Editing a nanobody against a bacterial nucleotidyltransferase domain protein

The target was a bacterial polymerase beta nucleotidyltransferase domain-containing protein, and the binder was a 118-residue nanobody. All structures and effects on binding here are a model's best guesses, and none was measured.

Target sequence: MIITETDLAAMVRSIVDAVQPERIILFGSSMARGEATEESDIDLLVMEREGFTGRSRWRELQAIRKAIADFRISKDILLYSRDEVVRRQRSMNHIVAHAMKEGRLLYERS

Starting nanobody: QVQLVESGGGLVQAGGSLRLSCAASGSVDRINVMGWYRQAPGKERELVAAIGIRDGSTYYADSVKGRFTISRDNAKNTVYLQMNSLKPEDTAVYYCAAYIITIARFYWGQGTQVTVSS

Predicted starting complex, target first:
């Protein structure tokens, strides 16, 4: 399914309202590589400034999933802190490095 | 900055039609979505229709599907809302809105009154 600009706008707004992230990046599941796949699901990398020490990553992820549950689009959410993104970019062929390099920046907090 | 100017509101009989226009100026190249919200007295502002500026994708609230049509003229940076088969419950102030995804920000027009009498 091809995601539209109106769907993207609504999804970004819902995620931002729910968790106030630092960035949201859109990338395709074929970018996860290693496995050929058919038609792309939507993959979203959500980056938050603070780490998950003292707060639950699982609860944050559930908040994001709840915020976008009504969009009838197959989607995967990767949730990382800024420090985790920095570390994983250095890991070379990690999916985070690929998303940061080739994904579409949907949202960046000013 | 984005500025939005609406026009086309007014008084119309039930079953009638109106066409709203919204002209955008300023940083128009950054706008991803334009659309219309409405607010009746004592009610919350609700999304009526939206159009993706680059891809032409549309959204309609269930209450207006089949009666309202949103369209765009990118050369004029203008969107239109054709409202047919109007009902008294469509009475509201209609606000044009523009949305820039990367900063998650709305810009709003001043609003135009639509009144549908029975």
């Amino acid at each position: 399914m091809i995601i539209t600009e109106t769907d993207l706008a609504a999804m970004v707004r819902s995620i931002v309202d729910a968790v106030q992230p630092e960035r949201i990046i859109l990338f395709g599941s074929s970018m996860a590589r290693g496995e050929a796949t058919e038609e792309s699901d939507i993959d979203l990398l959500v980056m938050e400034r603070e780490g998950f020490t003292g707060r639950s990553r699982w609860r944050e992820l559930q908040a994001i999933r709840k915020a976008i549950a009504d969009f009838r689009i197959s989607k995967d959410i990767l949730l990382y802190s800024r420090d985790e993104v920095v570390r994983r970019q250095r890991s070379m062929n990690h999916i985070v490095a690929h998303a940061m390099k080739e994904g579409r920046l949907l949202y960046e907090r000013s | 900055q984005v500025q939005l100017v609406e026009s086309g509101g007014g008084l119309v009989q039930a079953g009638g039609s109106l066409r709203l226009s919204c002209a955008a100026s300023g940083s128009v190249d950054r706008i991803n979505v334009m659309g219309w919200y409405r607010q009746a007295p004592g009610k919350e502002r609700e999304l009526v229709a939206a159009i993706g500026i680059r891809d032409g994708s549309t959204y309609y609230a269930d209450s207006v599907k089949g009666r309202f049509t949103i369209s765009r003229d990118n050369a004029k940076n203008t969107v239109y809302l054709q409202m047919n088969s109007l009902k008294p419950e469509d009475t509201a102030v209609y606000y044009c809105a523009a949305y820039i995804i990367t900063i998650a920000r709305f810009y709003w027009g001043q609003g135009t009154q639509v009144t549908v009498s029975s």

Numbering runs sequentially along each chain, without an antibody scheme. The starting design sat on a target helix spanning Glu5 to Val16 and on a neighboring strand. CDR1 and CDR2 met the beginning of the helix, CDR3 lay along both elements, and framework Tyr37 hydrogen-bonded to the target's Arg13. Edits were all in the binder, each made on the best design so far, called the reference.

Round 1. G52S changed a CDR2 glycine that grazed the target's Glu5 and Thr6. In a word, the prediction was worse. Ser52 hydrogen-bonded to Glu5, but the pose shifted. Binder Tyr37, Leu47 and Tyr99 gained contacts, while Asp55 lost its hold on Glu5 and Ser57 left the target's Thr4. Even a small side chain here seemed to displace the loop.

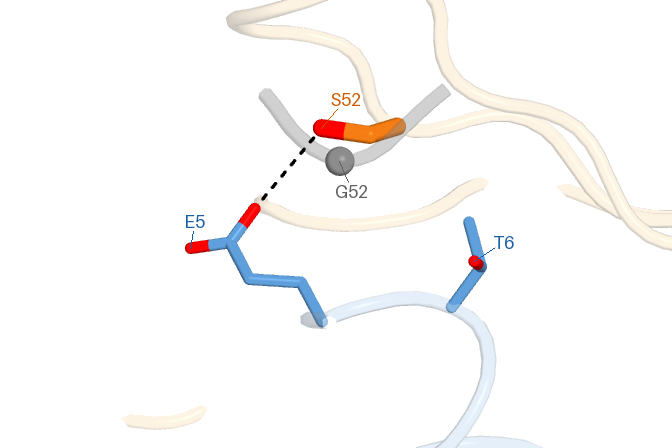
G52S beside target Glu5 and Thr6, with old side chains gray, new ones orange and target residues blue. Each close-up shows one of several predicted models, with close polar atoms joined by dashes; a bond that most other predictions lack is treated as absent in the text.

Round 2. R54T+F106E replaced a CDR2 arginine near the target's like-charged Arg104 and a CDR3 phenylalanine resting on the target's Arg13. This variant may well bind more tightly, by prediction, and it became the reference. Glu106 formed a salt bridge with Arg13, and Thr54 hydrogen-bonded to target Glu5 through side chain and backbone. The backbones of binder Ile53 and Asp55 also bonded to Glu5, although Asn32 let go and Asp55 now sat near Glu5's like charge. Relieving the arginine repulsion and adding a salt bridge could each have helped, but neither edit was tested separately.

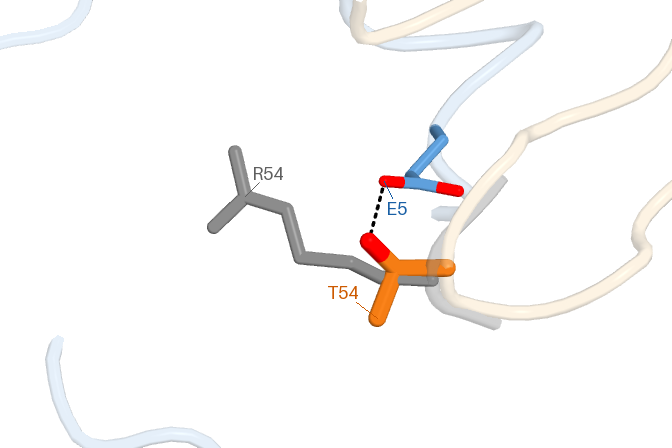
R54T beside target Glu5.

Round 3. A50Y enlarged a CDR2 alanine that only brushed the target's Thr6. The predicted outcome was a less stable complex. Tyr50 likewise only brushed Thr6, so the ring added no useful contact, but the contacts did not explain the decline.

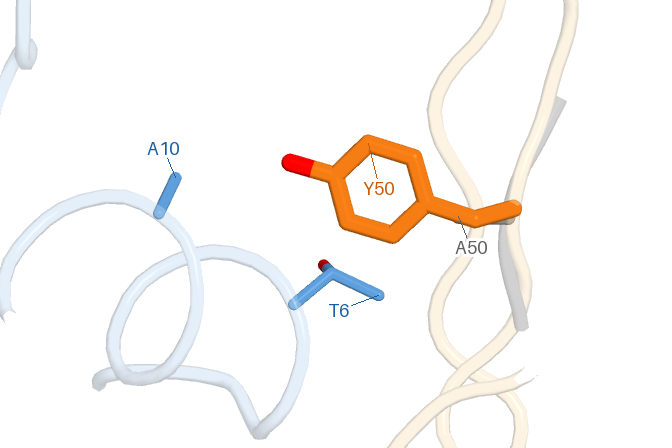
A50Y with target Thr6 and Ala10.

Round 4. Y99K replaced a CDR3 tyrosine lying against the target's Ala9 and Arg13. Summed up briefly, the prediction was far worse. Lys99 hardly reached Ala9 and lost Arg13. A flexible, positive chain was probably a poor substitute for a flat ring beside an arginine.

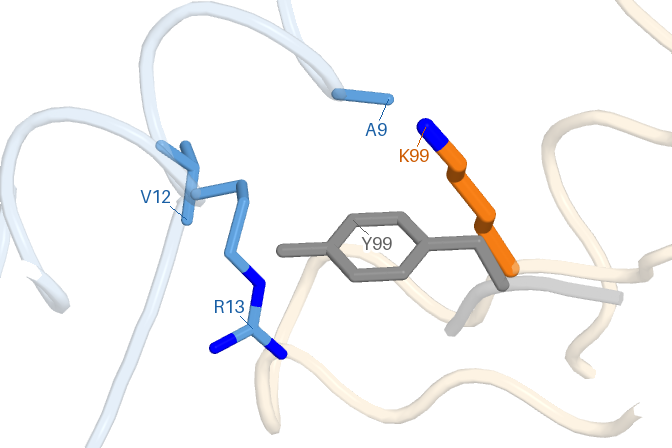
Y99K with target Ala9, Val12 and Arg13.

Round 5. D55Q+Y99F changed that tyrosine along with CDR2 Asp55, which nestled against the target's Glu5 and hydrogen-bonded to it, backbone included. The pair was predicted to bind far less tightly than the reference. The model could not place the binder reliably, and this round alone could not show which edit was responsible.

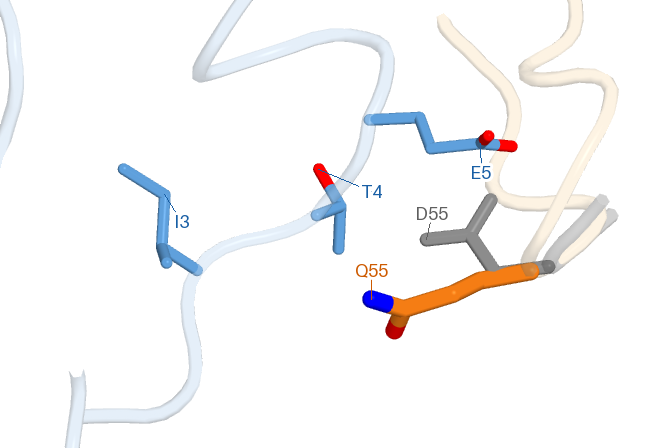
D55Q, laid onto the earlier design's pose, with target Ile3, Thr4 and Glu5.

Round 6. D55E+A104G lengthened the same aspartate and trimmed a CDR3 alanine seated on the target's Val16 and Tyr107. The computed outcome was a greatly destabilized complex, with no dependable pose. Glutamate may have overreached the hydrogen-bond geometry, or glycine may have removed packing and loosened CDR3.

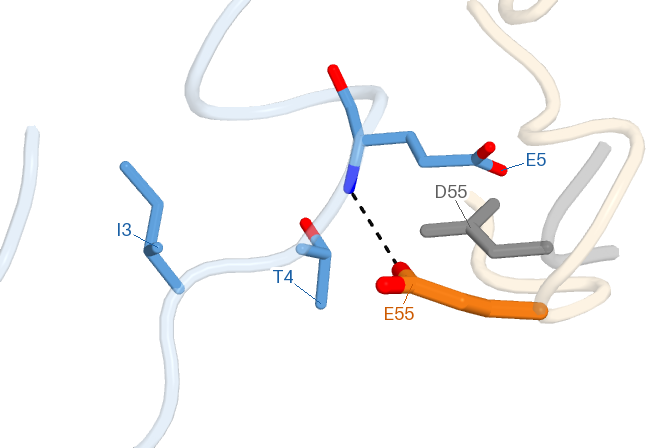
D55E with target Ile3, Thr4 and Glu5.

Round 7. I101K replaced a CDR3 isoleucine in contact with the target's Leu8, Ala9 and Val12. The prediction, in short, was much worse. No convincing binding position emerged, probably because this hydrophobic patch offered little to compensate a buried charge.

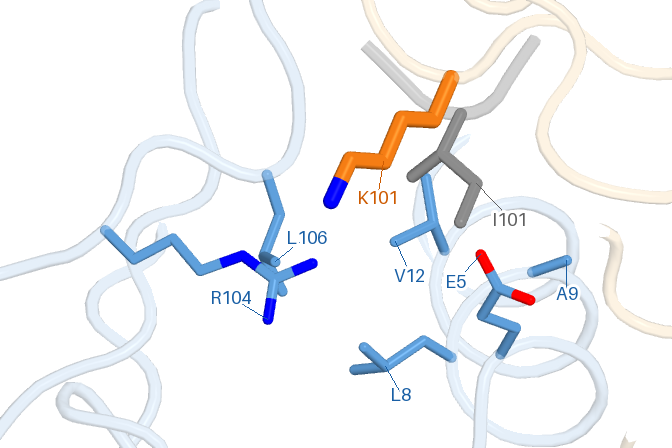
I101K, laid onto the earlier design's pose, with target Glu5, Leu8, Ala9, Val12, Arg104 and Leu106.

Round 8. G52Y returned to the glycine skimming the target's Glu5 and Thr6. Taken alone, this edit was expected to weaken binding greatly. The pose became uncertain. Together with the serine result, this suggested that there was little room for any side chain here.

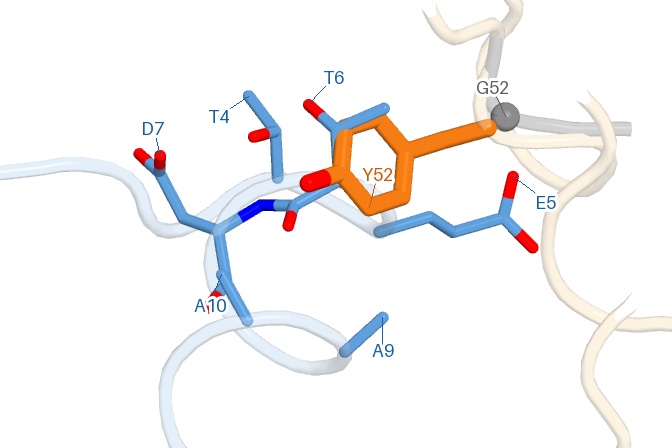
G52Y, laid onto the earlier design's pose, with target Thr4 through Asp7, Ala9 and Ala10.

Round 9. T102V changed a CDR3 threonine whose backbone hydrogen-bonded to the backbone of the target's Leu106 and Glu108. The modelled outcome was a destabilized complex. Val102 kept no consistent target contact. Valine is shaped like threonine and can make the same backbone bonds, so the reason was unclear, though a purely nonpolar side chain may have suited the strand edge poorly.

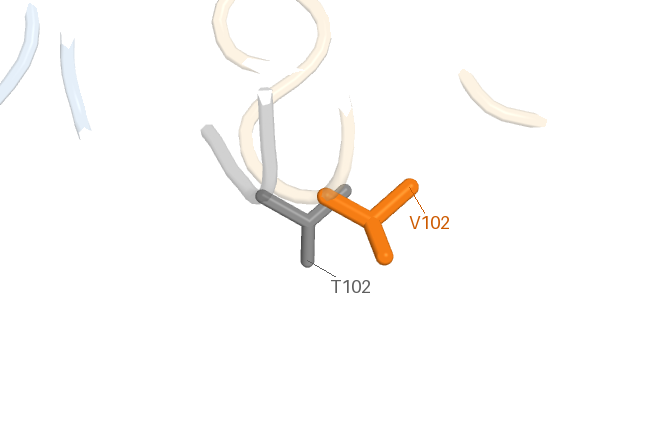
T102V, with the old binder laid onto the new pose and no target residue close enough to draw.

Round 10. Y99F, this time by itself, removed the hydroxyl from the ring against the target's Ala9 and Arg13. In a word, the prediction was better, and the edit joined the reference. Phe99 kept both contacts, so they did not explain the gain, though burying a ring may cost less without its hydroxyl. The result also pointed to D55Q as the likely problem in round 5.

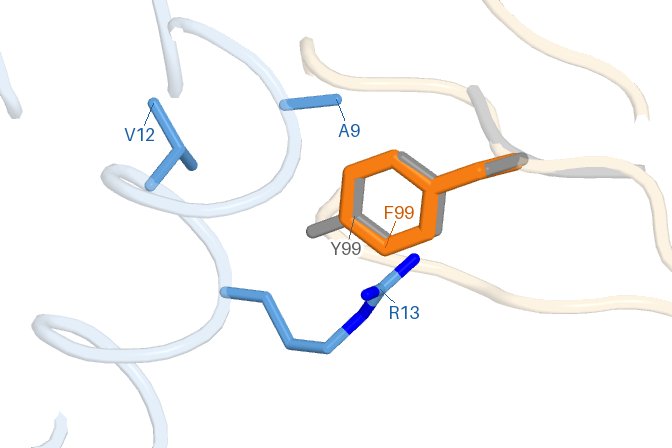
Y99F with target Ala9, Val12 and Arg13.

Round 11. T102R revisited the threonine paired by its backbone with the target's Leu106 and Glu108. According to the model, this variant may well bind more tightly, and it became the reference. Arg102 preserved the pairing and added packing against the target's Leu105. Its long stem probably supplied the extra contact while its tip remained polar.

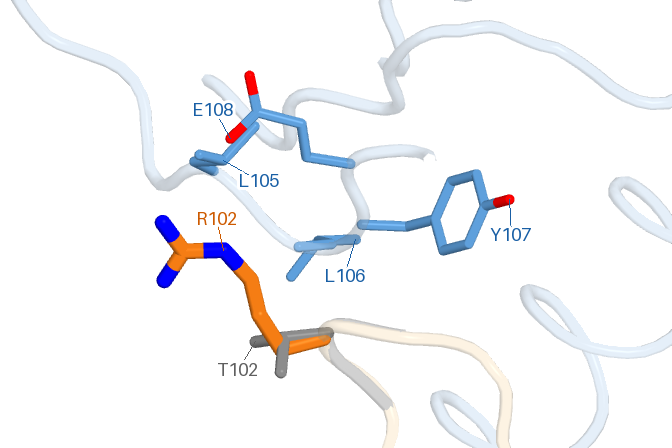
T102R with target Leu105, Leu106, Tyr107 and Glu108.

Round 12. V33Y+I103F enlarged a CDR1 valine set against the target's Glu5, Thr6 and Ala9, and a CDR3 isoleucine in glancing contact with the target's Tyr107 and Glu108. The predicted outcome was severe destabilization. The binder found no reliable placement. Crowding against the helix was plausible, but either ring could have been responsible.

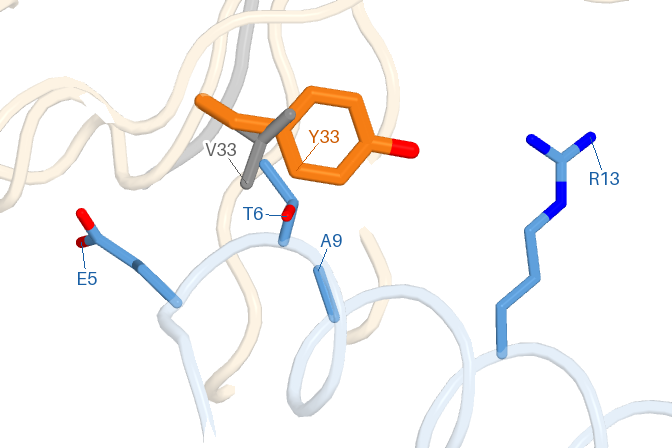
V33Y with target Glu5, Thr6, Ala9 and Arg13.

Round 13. D55L put a nonpolar side chain in place of the aspartate bonded to the target's Glu5. Put briefly, the prediction was far worse. Leu55 still touched Glu5 and bonded through its own backbone, but the bond to Glu5's backbone vanished. Binder Ser57 also lost its bonds to target Thr6, and Val33 left target Ala9. Aspartate's short polar side chain apparently organized this region, outweighing the nearby like charge.

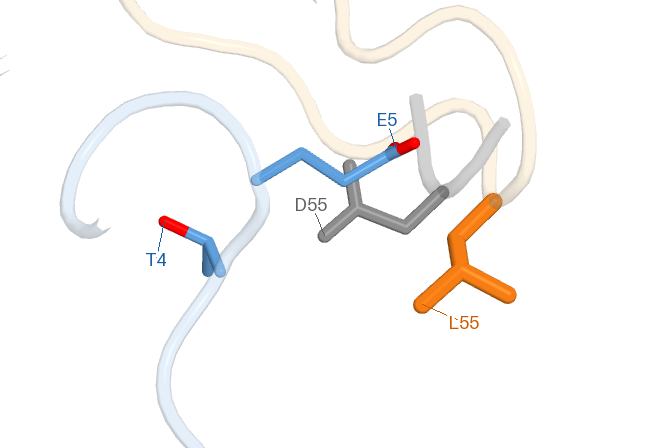
D55L with target Thr4 and Glu5.

Round 14. I101F enlarged the isoleucine that now touched the target's Leu8, Ala9, Val12 and Leu106. On its own, the edit was predicted to loosen binding substantially. Phe101 reached the target's Glu5 and Arg104 but lost Val12, and binder Ser57 lost its bond to the target's Thr6 backbone. The patch seemed to require the right shape as well as hydrophobicity.

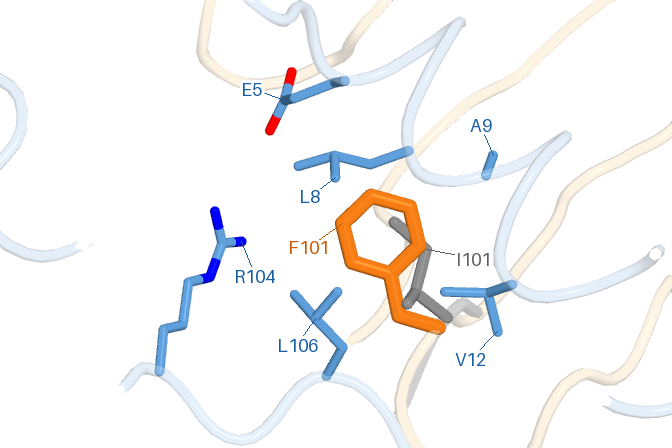
I101F with target Glu5, Leu8, Ala9, Val12, Arg104 and Leu106.

Round 15. N32Y+F99W enlarged a CDR1 asparagine just touching the target's Glu5 and the phenylalanine over the target's Ala9 and Arg13. The computed outcome was a much less stable complex, without a trustworthy pose. Either larger side chain might have crowded the helix.

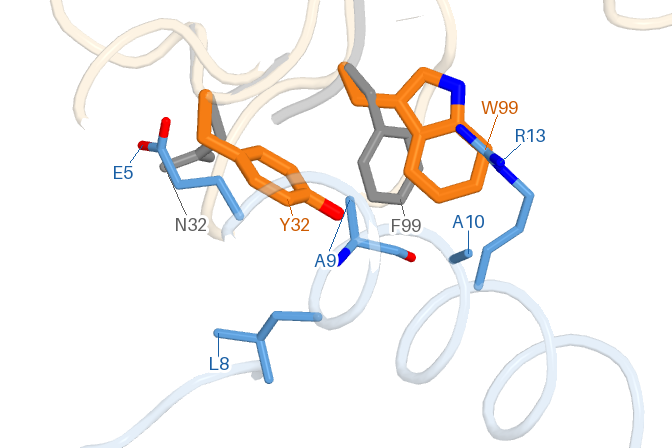
F99W and N32Y, laid onto the earlier design's pose, with target Glu5, Leu8, Ala9, Ala10 and Arg13.

Round 16. V33T+A104V changed the valine on the target's Glu5, Thr6 and Ala9 and the alanine on the target's Val16 and Tyr107. In short, the prediction was far worse. Thr33 lost Ala9, while binder Val104 and Glu106 both gained packing on the target's Arg13. Added polarity at 33 or added bulk at 104 could have outweighed those new contacts.

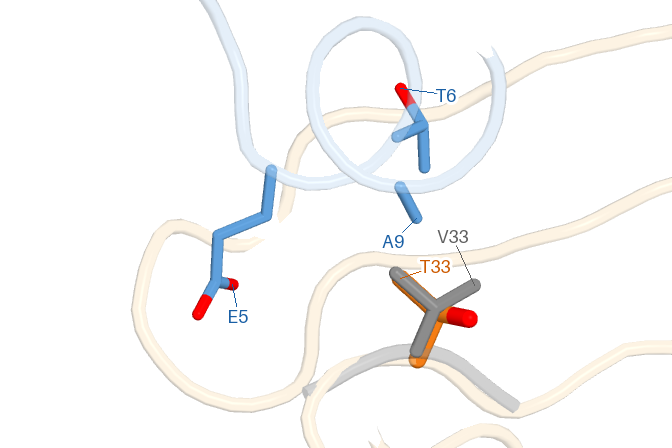
V33T with target Glu5, Thr6 and Ala9.

The best design was the reference from round 11, carrying R54T+Y99F+T102R+F106E. It was predicted to bind far better than the start, with a confidently modelled interface.

Final nanobody: QVQLVESGGGLVQAGGSLRLSCAASGSVDRINVMGWYRQAPGKERELVAAIGITDGSTYYADSVKGRFTISRDNAKNTVYLQMNSLKPEDTAVYYCAAFIIRIAREYWGQGTQVTVSS

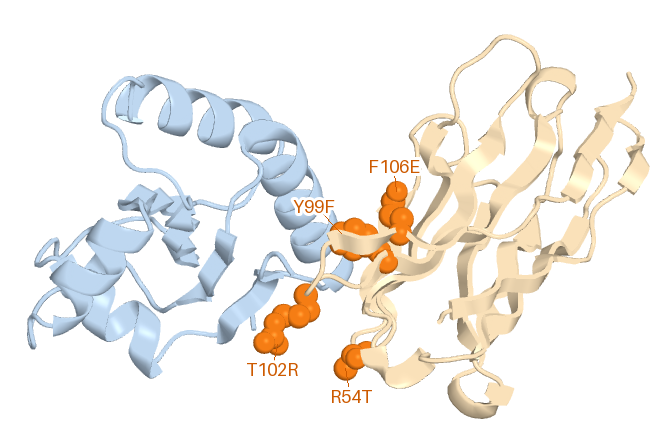
The final complex, with the target pale blue, the binder pale orange and side chains that differ from the start as orange spheres.

At the beginning of the target's helix, the predictions favored a close-fitting, polar CDR2. Glycine left room at binder position 52, the backbone of Ile53 joined Thr54 and Asp55 in bonding to target Glu5, and Ser57 bonded to target Thr6. Along the helix, they favored binder Phe99 over target Ala9 and Arg13, and the branched, nonpolar Ile101 against target Leu8, Ala9, Val12 and Leu106. At the strand, they favored backbone pairing from binder position 102, with arginine adding contact to target Leu105.

Binder Glu106 suited the target's Arg13, although its benefit was not separated from that of Thr54. The compact Val33 and Ala104 also looked worth keeping, though both were changed only in paired edits. The predictions argued against a side chain at binder position 52, tyrosine at 50, replacing Asp55, lysine at 99 or 101, phenylalanine at 101 and valine at 102.